# Nanobody substitutions against a thioesterase domain-containing protein

The target is a thioesterase domain-containing protein from Alphaproteobacteria.

Target sequence: MRRGEVCLSAPLRPETSQQQGFGHAALAFGLGDSAAGYAALTVMPEGREVVTSEMKIHLLAPARGLRLIARGRVVKPGRRLVIVSADVFAEEDGAETHIALLTGTMVPV

Starting nanobody (both chains numbered sequentially): QVQLQESGGGLVQPGGSLRLSCAASGTILRLSTNGWYRQAPGKERELVASIKPDGFPIYAESVEGRFTISRDNVKNTLYLQMNSLKPEDTAMYYCRDRRTRSWGQGTQVTVSS

Every structure and binding outcome here is a computed prediction, with no affinity measurement behind it.

## Tyr59 to His

How would Tyr59 to His, in the binder's CDR2, change engagement with the target?

Prediction: It strengthens engagement greatly, and this mutant becomes the incumbent.

Both residues make a backbone-to-backbone hydrogen bond with Ser9 on a target strand, so the contact changes lie elsewhere. Binder Glu61 now packs on Ser9, trades a salt bridge with target Arg71 for one with Arg67, and escapes the like charge of target Glu96. Binder Ser50 gains packing on target Tyr38, while binder Phe56 leaves target Ala10. The smaller ring may let this stretch settle more comfortably.

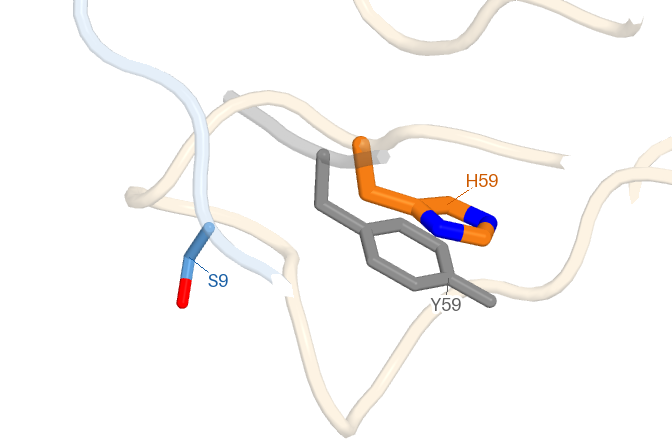
Tyr59 to His beside target Ser9, with the old side chain gray, the new one orange and target residues blue. Dashes in these pictures mark polar contacts in a single prediction; the text counts only contacts that most of the models share.

## Arg101 to Trp

In what direction, if any, would Arg101 to Trp in CDR3 move binding?

Prediction: Sharply downward.

Arginine hydrogen-bonds to the backbone of target Gly47 and Val109 and packs on Glu49. With tryptophan, no reliable bound arrangement emerges. A rigid ring probably cannot replace arginine's long reach and multiple hydrogen-bond donors.

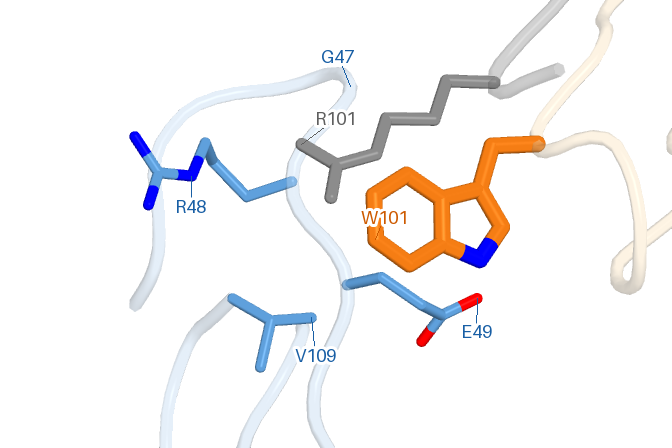
Arg101 to Trp with target Gly47, Arg48, Glu49 and Val109.

## Ser50 to Phe

Does Ser50 to Phe in CDR2 make the binder stickier?

Prediction: Yes, stickier, and the substitution is kept.

Serine hydrogen-bonds to and packs on target Tyr38. Phenylalanine gives up that bond but packs on strand residue Leu8 and helix residues Ser34 and Tyr38, apparently filling space between strand and helix. Binder Glu44 also gains a salt bridge with target Arg3.

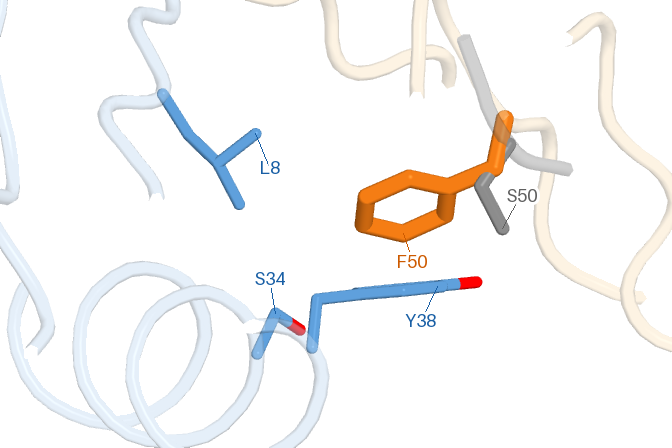
Ser50 to Phe with target Leu8, Ser34 and Tyr38.

## Thr33 to Ala and Phe56 to Leu

Does the mutant with Thr33 to Ala in CDR1 and Phe56 to Leu in CDR2 outperform the incumbent?

Prediction: No, it underperforms by a wide margin.

Position 33 only grazes target Tyr38, before and after. Phe56 packs on the target helix at Leu27, which leucine scarcely reaches, and binder Glu61 loses its packing on target Ser9. Reduced hydrophobic contact is a plausible cause, but neither substitution is tested alone.

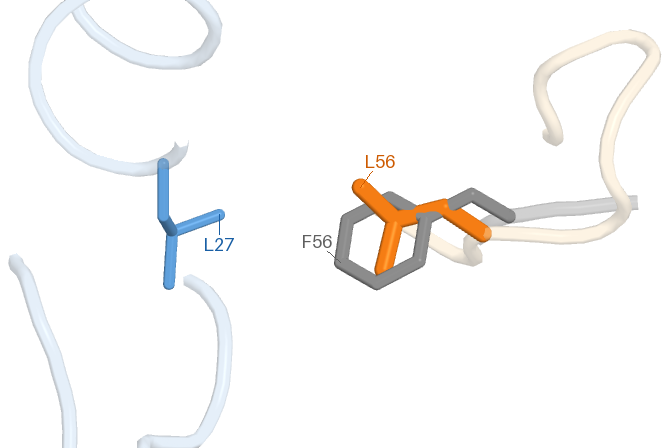
Phe56 to Leu beside target Leu27.

## Arg96 to Tyr

Is Arg96 to Tyr in CDR3 beneficial, detrimental or neutral?

Prediction: Neutral, so the incumbent stays.

The salt bridge to Glu49, on a target strand, gives way to a hydrogen bond and packing with the same residue. Binder Arg98 leaves target Tyr38, packing on Glu49 and hydrogen-bonding to the backbone of Val50. Position 96 seems not to need a charge.

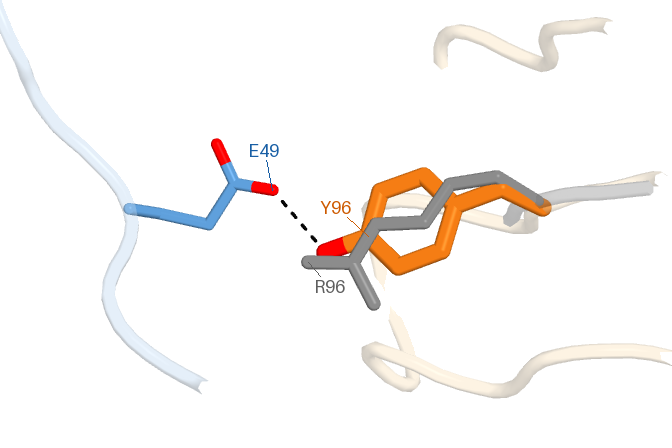
Arg96 to Tyr beside target Glu49.

## Arg96 to Lys and Arg98 to Lys

Would Arg96 to Lys with Arg98 to Lys, both in CDR3, raise or lower binding?

Prediction: Neither; binding likely stays about the same, and both arginines remain.

Lys96 preserves the salt bridge to target Glu49. Arg98 has its own bridge to Glu49, plus a hydrogen bond and packing with target Tyr38, whereas Lys98 merely packs on Glu49. Retaining positive charge near this acidic residue may be enough.

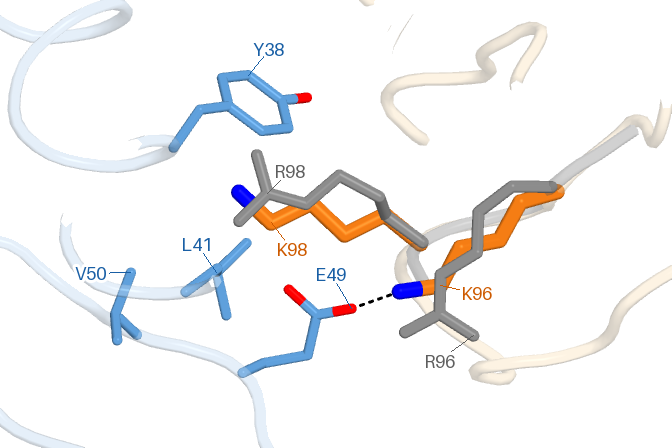
Arg96 to Lys and Arg98 to Lys with target Tyr38, Leu41, Glu49 and Val50.

## Phe50 to Gln and Lys52 to Asn

How would Phe50 to Gln with Lys52 to Asn, both in CDR2, change engagement?

Prediction: They weaken it severely.

In the incumbent, Phe50 packs on target Leu8, Ser34 and Tyr38, while Lys52 brushes Gly30 and Ser34. The mutant has no dependable docking position. Polar glutamine may suit the ring's site poorly, but either substitution could be responsible.

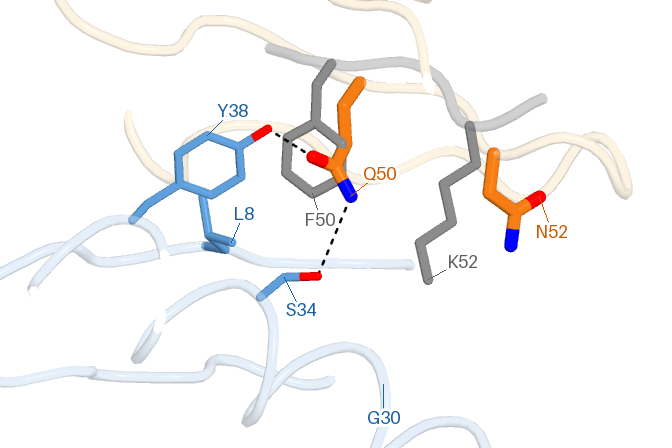
Phe50 to Gln and Lys52 to Asn with target Leu8, Gly30, Ser34 and Tyr38.

## Arg101 to Phe

Which way, if any, would Arg101 to Phe move binding?

Prediction: Steeply downward.

Phenylalanine packs on target Gly47 and Glu49 but cannot make arginine's hydrogen bonds to the Gly47 and Val109 backbone. Together with the tryptophan mutant, this suggests that aromatic packing is a poor substitute for arginine's polar tip.

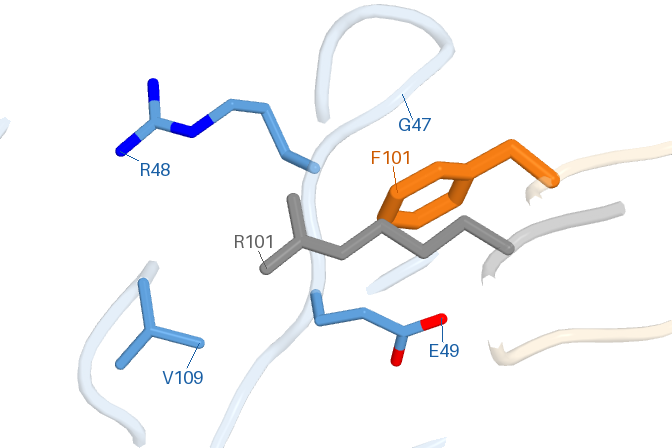
Arg101 to Phe with target Gly47, Arg48, Glu49 and Val109.

## Thr33 to Trp

Does Thr33 to Trp make the binder stickier?

Prediction: No, much less sticky.

Threonine makes only glancing contact with target Tyr38, and the tryptophan mutant cannot be placed with confidence. So large a ring may crowd the target helix or disturb the binder's own loops.

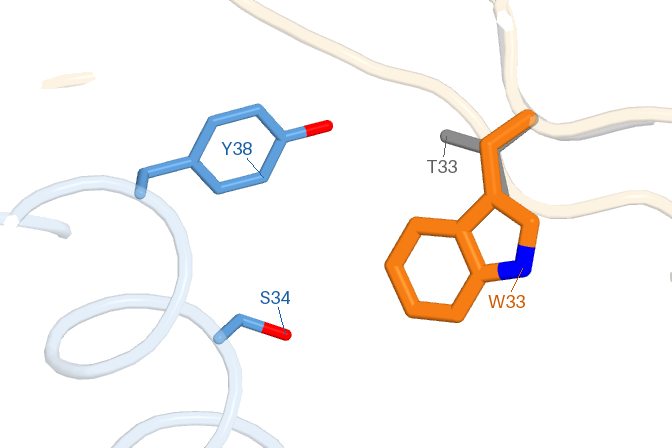
Thr33 to Trp, overlaid on the incumbent's pose, with target Ser34 and Tyr38.

## Arg98 to Tyr

Does the Arg98 to Tyr mutant outperform the incumbent?

Prediction: No, it falls far short.

Arginine links target Tyr38 and Glu49, whereas tyrosine leaves the binding geometry unresolved. Since lysine is tolerated here alongside Lys96, the loss of a flexible, positive side chain is a likely explanation.

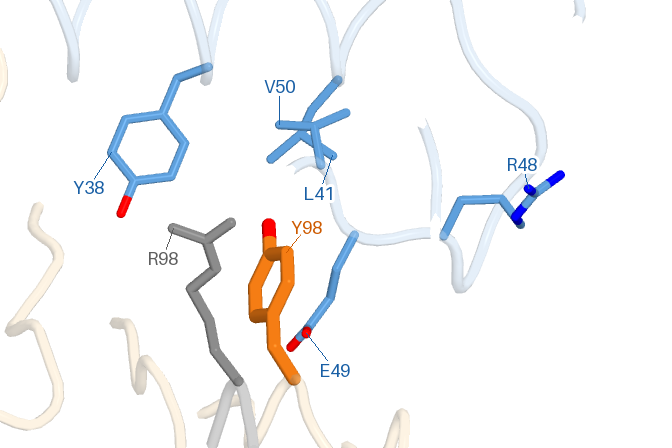
Arg98 to Tyr with target Tyr38, Leu41, Arg48, Glu49 and Val50.

## Arg96 to Gly

Which label fits Arg96 to Gly: beneficial, detrimental or neutral?

Prediction: Neutral, and arginine stays.

The salt bridge to target Glu49 disappears, and glycine makes no lasting contact. That bridge looks dispensable, perhaps because binder Arg98 also pairs with Glu49.

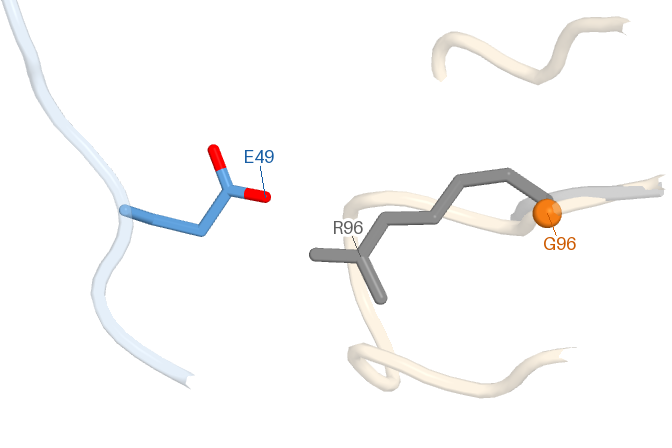
Arg96 to Gly beside target Glu49.

## Arg98 to Pro

Would Arg98 to Pro be expected to raise or lower binding?

Prediction: Lower it, and by a lot.

Proline loses the Tyr38 contacts and the salt bridge, only skimming target Glu49. Binder Arg101 stops packing on Glu49 and binder Glu44 loses its bridge to target Arg3, although binder Trp103 gains packing on target Glu46. Besides removing the charge, proline may distort CDR3.

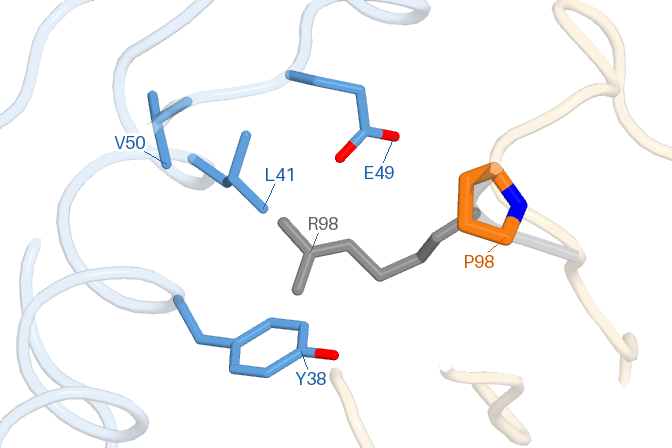
Arg98 to Pro with target Tyr38, Leu41, Glu49 and Val50.

## Arg98 to Leu

How would Arg98 to Leu change engagement?

Prediction: It weakens engagement markedly.

No convincing complex is modelled. Leucine could imitate arginine's nonpolar stem against target Tyr38, but offers Glu49 no counter-charge, which again points to charge as the missing ingredient.

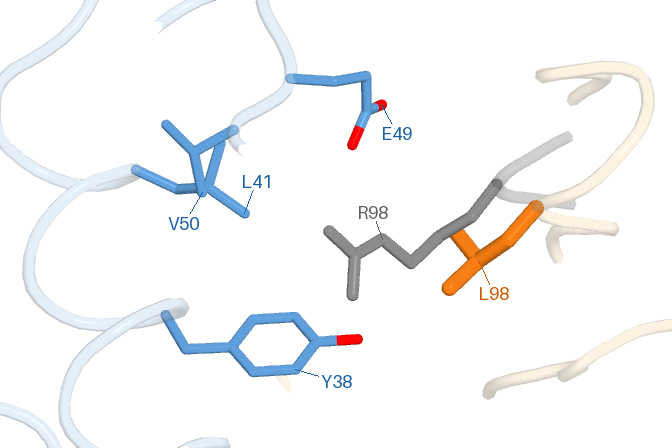
Arg98 to Leu with target Tyr38, Leu41, Glu49 and Val50.

## Phe50 to Trp and Arg98 to Thr

In what direction would Phe50 to Trp with Arg98 to Thr move binding?

Prediction: Far downward.

Both original residues contact target Tyr38, and the mutant finds no trustworthy fit. Losing the charge at 98 could account for this alone, so whether position 50 accepts tryptophan remains open.

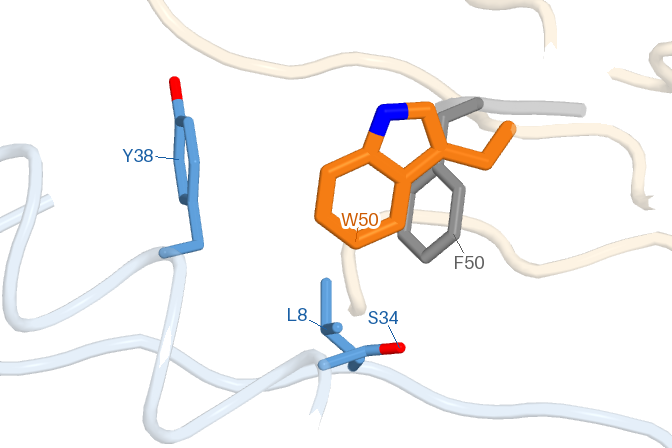
Phe50 to Trp with target Leu8, Ser34 and Tyr38.

## His59 to Tyr

Does His59 to Tyr, restoring the starting residue, make the binder stickier?

Prediction: No, far less sticky.

The backbone bond to target Ser9 persists. However, binder Glu61 loses its packing on Ser9, Glu44 its bridge to target Arg3, and Arg98 its hydrogen bond to target Tyr38. New packing of binder Phe56 on Ala10 and Arg98 on Glu49 evidently does not compensate. Histidine's advantage again seems indirect.

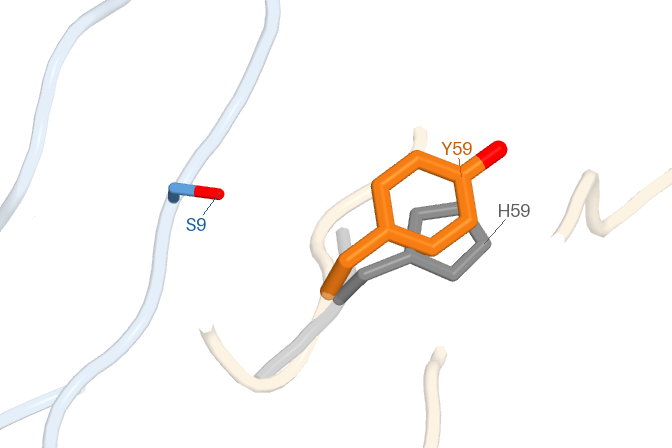
His59 to Tyr beside target Ser9.

## Phe56 to Trp and Pro57 to Ala

Does the mutant with Phe56 to Trp and Pro57 to Ala, both in CDR2, outperform the incumbent?

Prediction: Yes, it outperforms, and both substitutions carry forward.

Phenylalanine packs only on target Leu27, while tryptophan covers Leu27, Gly30 and Leu31. Glycine's lack of a side chain plausibly leaves room for the broad ring on this helix. Neither residue at 57 holds a target contact, but alanine could alter the loop's shape, so the credit cannot be divided.

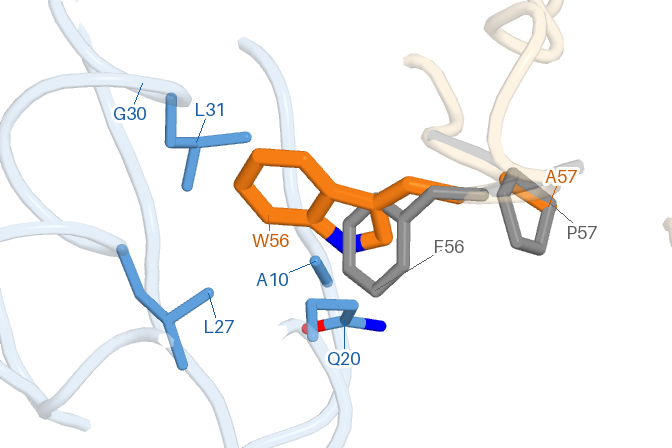
Phe56 to Trp and Pro57 to Ala with target Ala10, Gln20, Leu27, Gly30 and Leu31.

## Lys52 to Ser

Is Lys52 to Ser beneficial, detrimental or neutral?

Prediction: Strongly detrimental.

Lysine touches target Gly30 and Ser34 only lightly, yet the serine mutant has no well-defined bound position. Such faint contacts do not explain the loss.

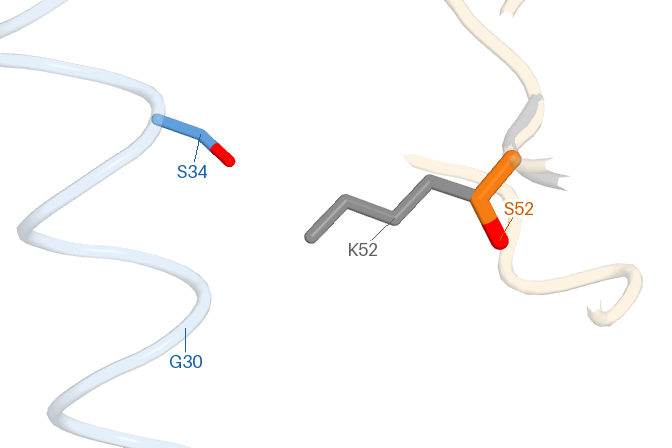
Lys52 to Ser, overlaid on the incumbent's pose, with target Gly30 and Ser34.

## The best design

The best design combines Tyr59 to His, Ser50 to Phe, Phe56 to Trp and Pro57 to Ala. It is predicted to bind far better than the starting nanobody, with a confidently modelled interface.

Final sequence: QVQLQESGGGLVQPGGSLRLSCAASGTILRLSTNGWYRQAPGKERELVAFIKPDGWAIHAESVEGRFTISRDNVKNTLYLQMNSLKPEDTAMYYCRDRRTRSWGQGTQVTVSS

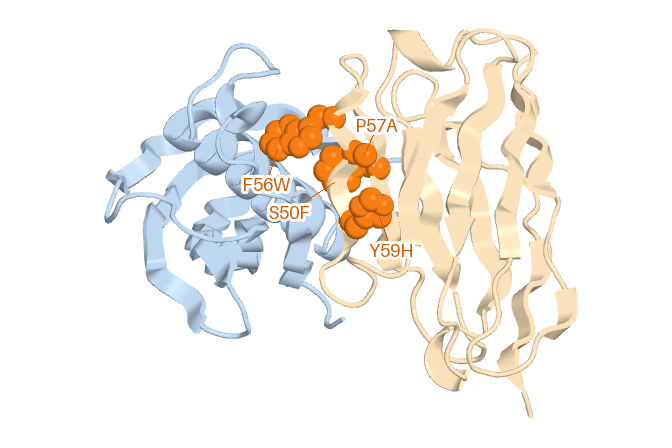
The final complex, with the target pale blue, the binder pale orange and side chains that differ from the start as orange spheres.

## What this target wants from a binder

The predictions favor aromatic packing against the target helix: binder Phe50 among Leu8, Ser34 and Tyr38, and Trp56, tested only with Ala57, across Leu27, Gly30 and Leu31. Binder Leu47 and Ile58 add hydrophobic contact. Along the target strand, binder residues 59 and 61 form backbone bonds to Ser9 and Cys7, with histidine strongly preferred over tyrosine at 59.

Near target Glu49, they favor a long, positive side chain at binder position 98 and arginine at 101, which reaches the Gly47 and Val109 backbone. Position 96 is permissive, accepting even glycine.

The predictions argue against uncharged residues at 98, aromatic rings at 101, tryptophan at 33 and shortening Lys52, however minor its contacts look.